# Designing a minibinder for the glycine cleavage H protein

The target was the lipoate-binding H protein of the glycine cleavage system from Levilactobacillus.

Target sequence: MIDRLETSADALWLTPQAPGIVRLGFADNGRELVGPVKHLTWQTQTGRVNLGDPFLMVEGTKETIVLRFPLAGRIKQINPDLVAHPEWLDTHNDARDWMVDLDDE

The starting binder had 74 residues: QNYYANGKYPEVTIEFELPGGRKVKLTRRPDGFSVLLDKALITVKEFLKALAEFEKILEPVDKEYAKKLKKLNQ

Folding the sequences together gives this model.
Amino acid sequence: MIDRLETSADALWLTPQAPGIVRLGFADNGRELVGPVKHLTWQTQTGRVNLGDPFLMVEGTKETIVLRFPLAGRIKQINPDLVAHPEWLDTHNDARDWMVDLDDE
Amino acid sequence: QNYYANGKYPEVTIEFELPGGRKVKLTRRPDGFSVLLDKALITVKEFLKALAEFEKILEPVDKEYAKKLKKLNQ
Repeated sequence: MIDRLETSADALWLTPQAPGIVRLGFADNGRELVGPVKHLTWQTQTGRVNLGDPFLMVEGTKETIVLRFPLAGRIKQINPDLVAHPEWLDTHNDARDWMVDLDDE
Repeated sequence: QNYYANGKYPEVTIEFELPGGRKVKLTRRPDGFSVLLDKALITVKEFLKALAEFEKILEPVDKEYAKKLKKLNQ
């Protein structure tokens, strides 16, 4: 199990989603690290968050990683379908491999 | 929606400092941005402001990514 902030930051992509909103998703470096994804567990789904707060555990065939917030903000929404579809993280498709939307409140 | 394939894409890393000595590395990759902080808290607002301030540096890389993704998707 990997639980380091730098490795978590490298496993995430961030994009502007809308004014004041940033979307977090699963980056290719994360896919390369964990291999095919088998299971997902949410650690934090709502509320205000700070740098390093855990939000998603990703269990792959090669490795397990705990993803941690790279920014401070408020969780506006999560991708509610990911737990039922862990394999969506195996390919970059930003309609599917997104995880969290953050705003500033 | 967007999908990209094999091959190494250029990455641009911008290192900057926010008030209070907060050192930030911002990396533009084909799938989005990666952010690494040196023991500092950065907010959504600060991240978005940094993207706007560095737009000229990022624009050539963004255009290259868009061109390669369009070619791949056709």

The site included the target's strand around Leu14, the nearby Val22, and loops bearing Leu51, Ala72 and Asp104. All structures and binding outcomes here were computed by a prediction model, not measured.

## Step 1: V35I, T43Q, K45E

The binder's Val35 packed on the target's Leu14, Thr43 grazed Leu71 and Ala72, and Lys45 hydrogen-bonded through its backbone to Asp104. With these changes, the binder's predicted hold loosened sharply. No reliable pose emerged. Glu45 may have repelled the target's Asp104, though it was not tested alone.

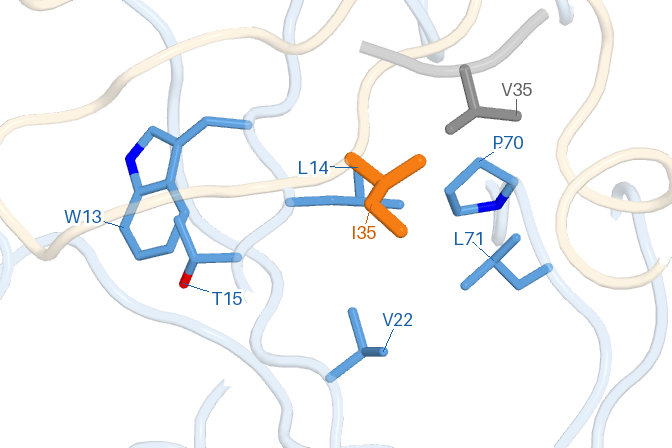
V35I laid onto the earlier pose near target Leu14 and Pro70, with the old side chain gray, the new one orange and target residues blue. These views use one predicted model apiece and draw its polar contacts as dashes; the text counts only contacts that most of the models share.

## Step 2: L41D

Leu41, in a binder loop, rested on the target's Asn50, Leu51 and Ala72. With L41D in place, predicted binding fell steeply. The model could not place the binder confidently, perhaps because a carboxylate is costly to strip of water against a largely nonpolar patch.

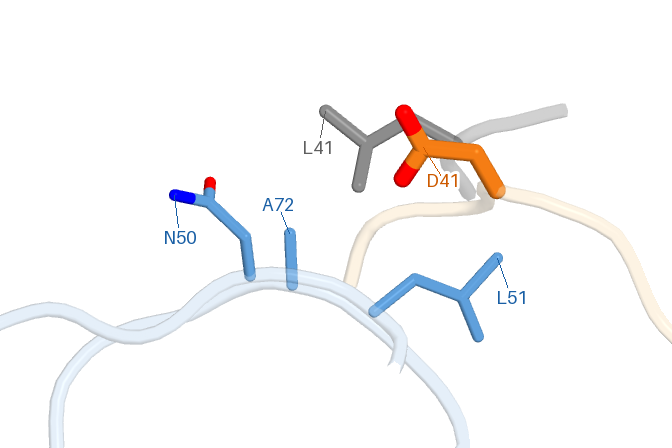
L41D beside target Asn50, Leu51 and Ala72.

## Step 3: L37P

Leu37, in the same loop, touched the target's Leu51. Our model suggested that L37P enhanced recognition, and it became the running best. Proline kept that contact, while the binder's Phe33 stopped packing on target Leu14. The contacts did not explain the gain, but proline may have stiffened the loop in a useful shape.

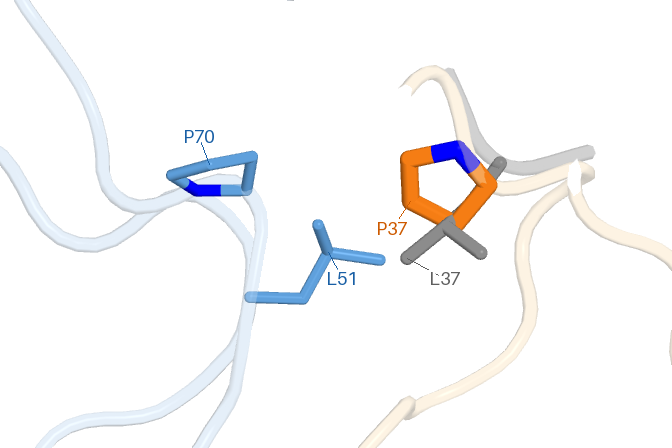
L37P beside target Leu51 and Pro70.

## Step 4: P37N, I42G, V44R

The binder's Pro37 touched target Leu51, and Ile42 touched Leu71. Val44, in the first helix, sat against target Val22, Leu102 and Asp103, and both it and Ile42 made backbone hydrogen bonds to Ala72. These changes greatly weakened the predicted interaction. No dependable pose remained; a floppier loop or a partly buried arginine could have been responsible.

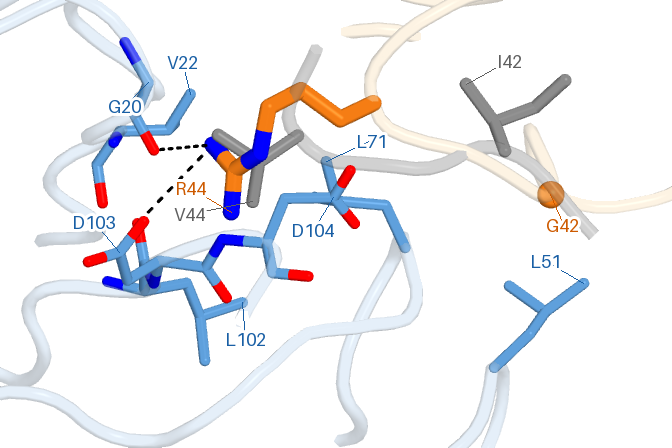
V44R and I42G near target Val22, Leu71 and Leu102.

## Step 5: V35I, D38L, L41S, T43H

The binder's Val35 lay on target Leu14, Asp38 had no stable partner, Leu41 touched Leu51 and Ala72, and Thr43 only brushed the surface. With these changes, the modelled hold tightened, giving a new running best.

Ile35 additionally reached the target's Pro70, and Leu38 packed on Leu5, Ala9, Leu51 and Pro70. Ser41 kept the contact with target Leu51, and His43 settled on Ala72. The added nonpolar packing plausibly helped, although no single change could take the credit. V35I was evidently tolerable, pointing suspicion at its companions in step 1.

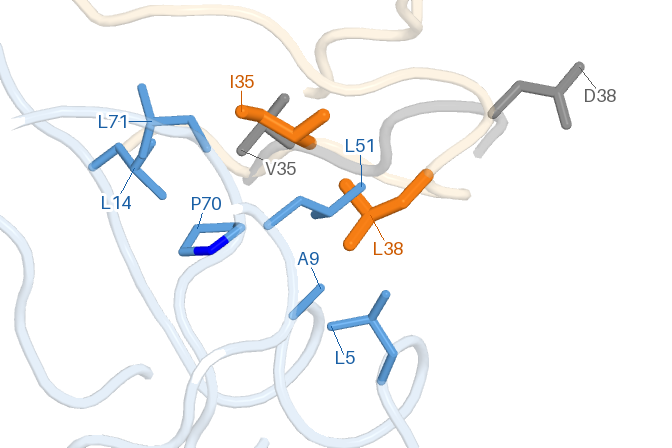
V35I and D38L near target Leu5, Ala9, Leu14 and Pro70.

## Step 6: I35K, K45M, L51F

The binder's Ile35 packed on target Leu14 and Pro70, Lys45 on Asp104, and its own Leu51 on target Pro16. With these changes in place, computed binding dropped heavily. The pose became uncertain. Charge on a nonpolar patch, lost charge near Asp104 and added bulk were all possible causes.

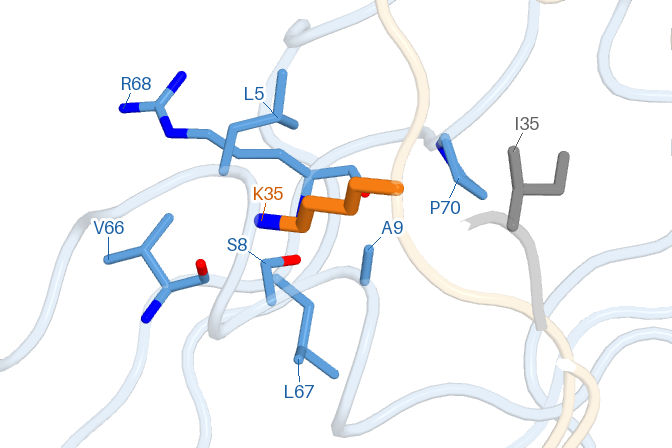
I35K laid onto the earlier pose near target Leu5, Arg68 and Pro70.

## Step 7: K45V

The binder's Lys45 lay against target Asp104 and hydrogen-bonded to it through the backbone. The model suggested that K45V severely hindered recognition. It found no convincing pose. Valine lacks a positive charge and fits helices poorly, and either could have mattered.

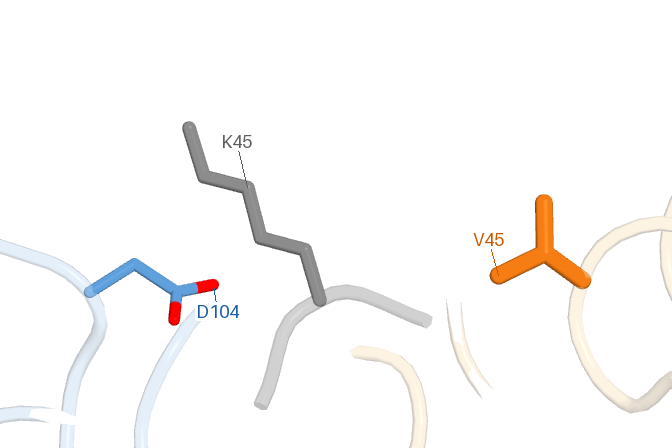
K45V laid onto the earlier pose beside target Asp104.

## Step 8: L48F

Leu48, on the binder's first helix, touched the target's Pro16 and Gly20. L48F left the predicted interaction about the same and was not kept. The ring also reached target Ile21 and Val22, but binder residues 44 and 45 lost their backbone hydrogen bonds to Asp104, perhaps cancelling the benefit.

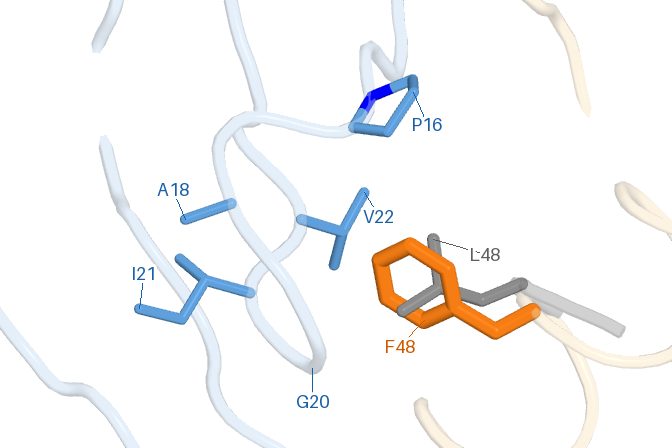
L48F near target Pro16, Gly20, Ile21 and Val22.

## Step 9: R29E, D31R, V44L, L48Y

The binder's Arg29 formed a salt bridge with target Asp10, and Asp31 sat by Ala27, Asp28 and His92. Val44 and Leu48 packed around target Val22 and Pro16, respectively. With these changes, the expected hold slackened drastically. No trustworthy pose was found; repulsion from target Asp10 or crowding under the helix might explain it.

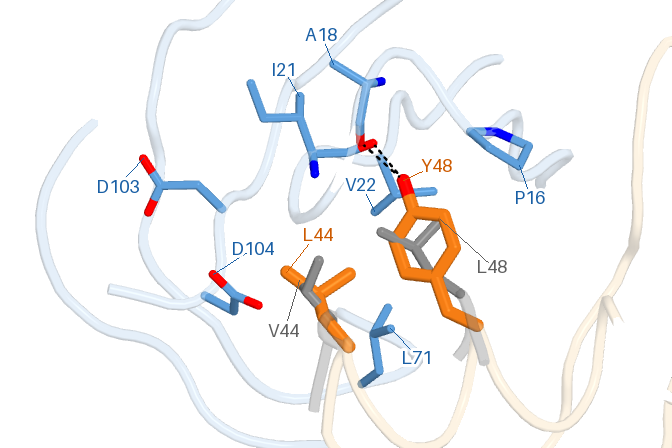
V44L and L48Y near target Pro16, Val22 and Leu71.

## Step 10: F33L, I35M, I42R

The binder's Phe33 and Ile42 paired backbone to backbone with target Leu14 and Ala72, respectively, while Ile35 packed on Leu14 and Pro70. With these changes in place, predicted binding fell a long way. The binder had no clear placement. Backbone bonds do not require a particular side chain, so the earlier contacts offered little explanation.

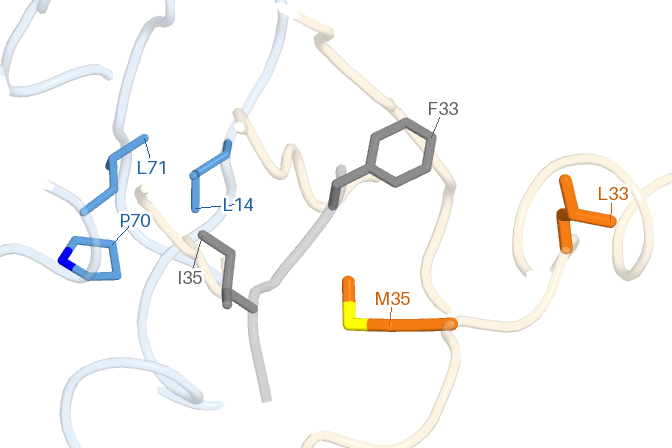
I35M and F33L laid onto the earlier pose near target Leu14, Pro70 and Leu71.

## Step 11: V44F

The binder's Val44 nestled against target Val22, Leu102 and Asp103, with backbone hydrogen bonds to Ala72 and Asp104. Our model indicated that V44F strongly hindered recognition. Phenylalanine kept the packing partners and added target Gly20 and Asp104, but both hydrogen bonds disappeared. The ring was probably too large to let the backbones meet.

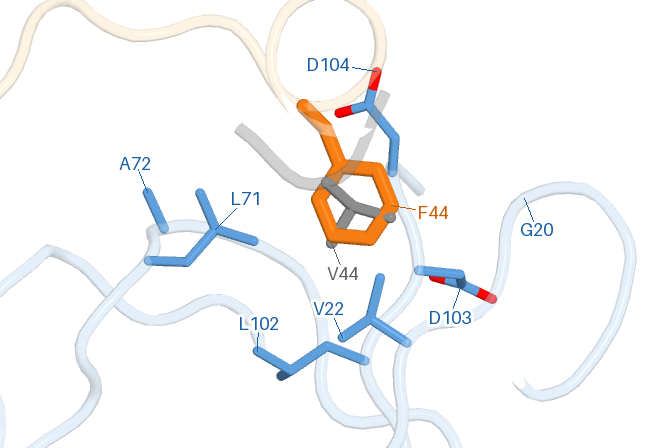
V44F among target Val22, Ala72, Leu102 and Asp104.

## Step 12: Y3H, V44A, L48H, L51K

The binder's Tyr3, Leu48 and Leu51 all touched target Pro16, while Val44 rested by Val22. The changes weakened the computed interaction severely. No firm pose survived, plausibly because smaller or more polar side chains stripped away much of the hydrophobic packing.

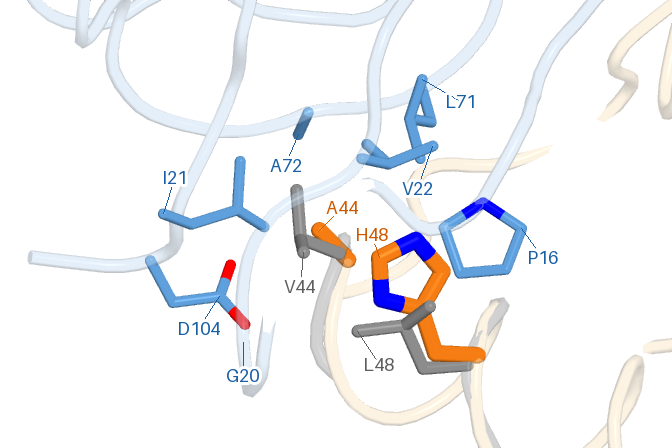
V44A and L48H laid onto the earlier pose near target Pro16, Gly20 and Val22.

## Step 13: F33Y, S41R, I42K, L48R

The binder's Phe33 and Ile42 bonded to the target's backbone, Ser41 touched target Leu51, and Leu48 covered Pro16 and Gly20. With these changes, the predicted hold became far looser. The model settled on no pose. The new positive charges probably suited these nonpolar surfaces poorly.

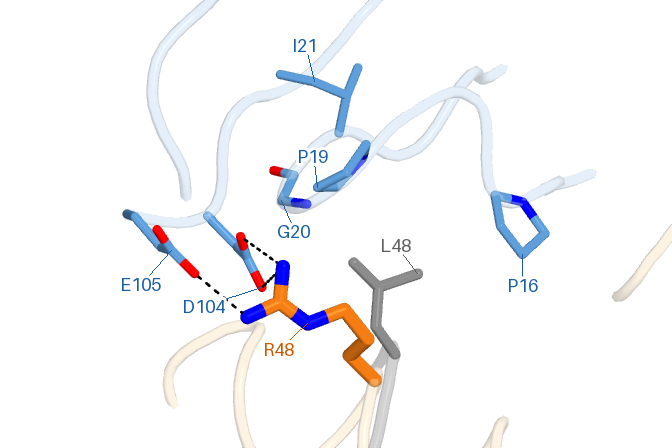
L48R near target Pro16, Gly20 and Asp104.

## Step 14: S41Y

The binder's Ser41 touched only target Leu51. With S41Y in place, predicted binding stayed roughly level, and the running best stood. Tyrosine hydrogen-bonded to target Asn50 and packed on Asn50, Leu51 and Ala72. However, binder Leu38 lost target Leu5 and Ala9, suggesting that the loop had traded one grip for another.

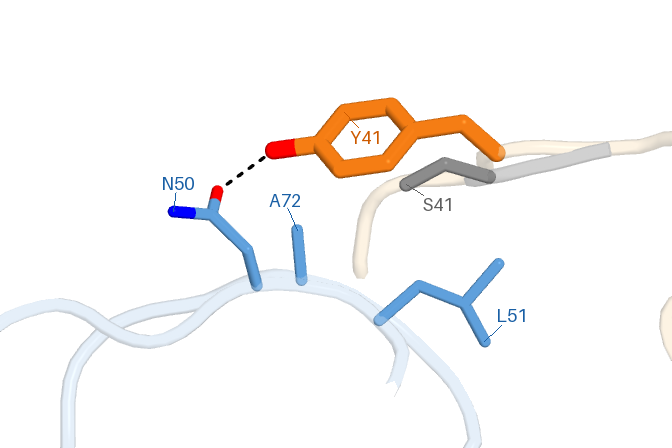
S41Y beside target Asn50, Leu51 and Ala72.

## Step 15: F33H, S34T, K39G

In the binder's third strand, Phe33 paired with the backbone of target Leu14, which Ser34 only skimmed; Lys39, in the following loop, had no lasting contact. The model suggested that these changes enhanced recognition, and they entered the running best.

His33 packed on the target's Trp13 and hydrogen-bonded to Asp94, Thr34 took over the pairing with Leu14, and Gly39 grazed Leu51. Binder Leu36 gained target Leu14 and Pro70, while Arg29 lost its salt bridge to Asp10. The strand apparently shifted into a better fit, though the individual contributions were not separated.

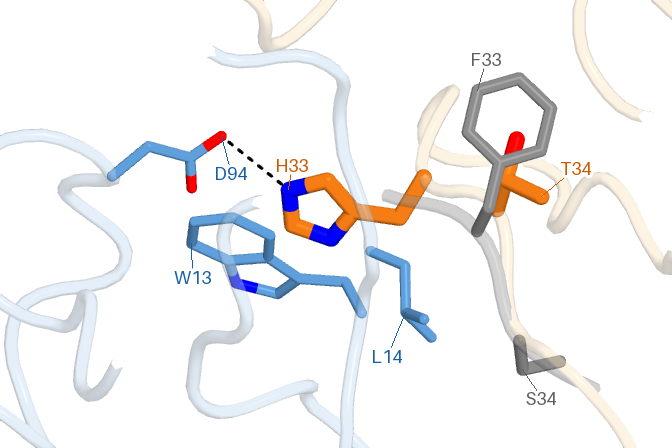
F33H and S34T near target Trp13, Leu14 and Asp94, with the old binder laid onto the new pose.

## Step 16: K45R

The binder's Lys45 still packed on and hydrogen-bonded to target Asp104. K45R left the modelled interaction essentially alone and was not adopted. Arginine hydrogen-bonded to the backbone of Asp104, and binder His43 gained target Gly73 and Asp104, but Val44 lost its bond to Asp104 and Leu48 left Pro16. Either long, positive side chain seemed to serve.

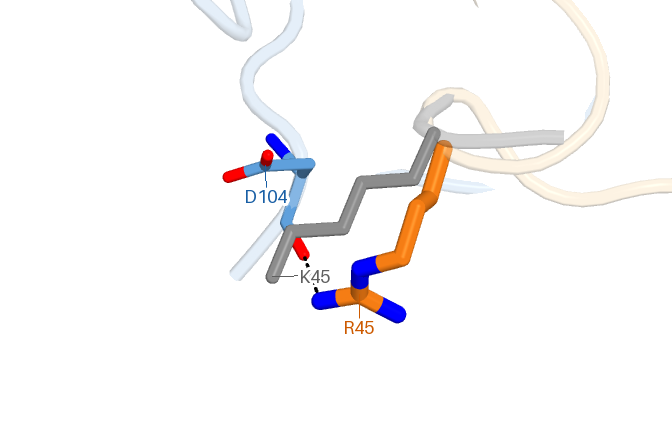
K45R beside target Asp104.

## What the target asked of a binder

The best design came from step 15 and carried F33H, S34T, V35I, L37P, D38L, K39G, L41S and T43H. Its predicted binding was far better than at the start, with a confidently modelled interface.

Final sequence: QNYYANGKYPEVTIEFELPGGRKVKLTRRPDGHTILPLGASIHVKEFLKALAEFEKILEPVDKEYAKKLKKLNQ

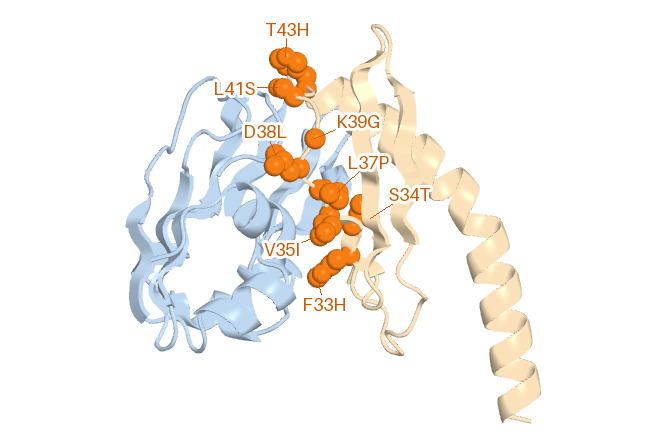
The final complex, with the target pale blue, the binder pale orange and side chains that differ from the start as orange spheres.

The predictions favored backbone pairing at two places: binder Thr34 with target Leu14, and binder Ile42 and Val44 with target Ala72. Along the binder's helix, they favored a compact valine at 44, lysine or arginine at 45 beside target Asp104, and nonpolar residues at 47, 48 and 51 over target Leu14, Val22 and Pro16.

In the binder's strand and loop, the preferred design had histidine at 33 facing target Trp13 and Asp94, proline at 37, and leucines at 36 and 38 reaching target Pro70 and Leu5, respectively. Position 41 accepted leucine, serine or tyrosine.

The clearest things to avoid were aspartate at binder position 41, phenylalanine at 44 and valine at 45. Charges on the nonpolar contact surfaces also looked unfavorable, though mostly in combined changes. Extra packing brought no predicted gain when it came at the expense of backbone hydrogen bonds.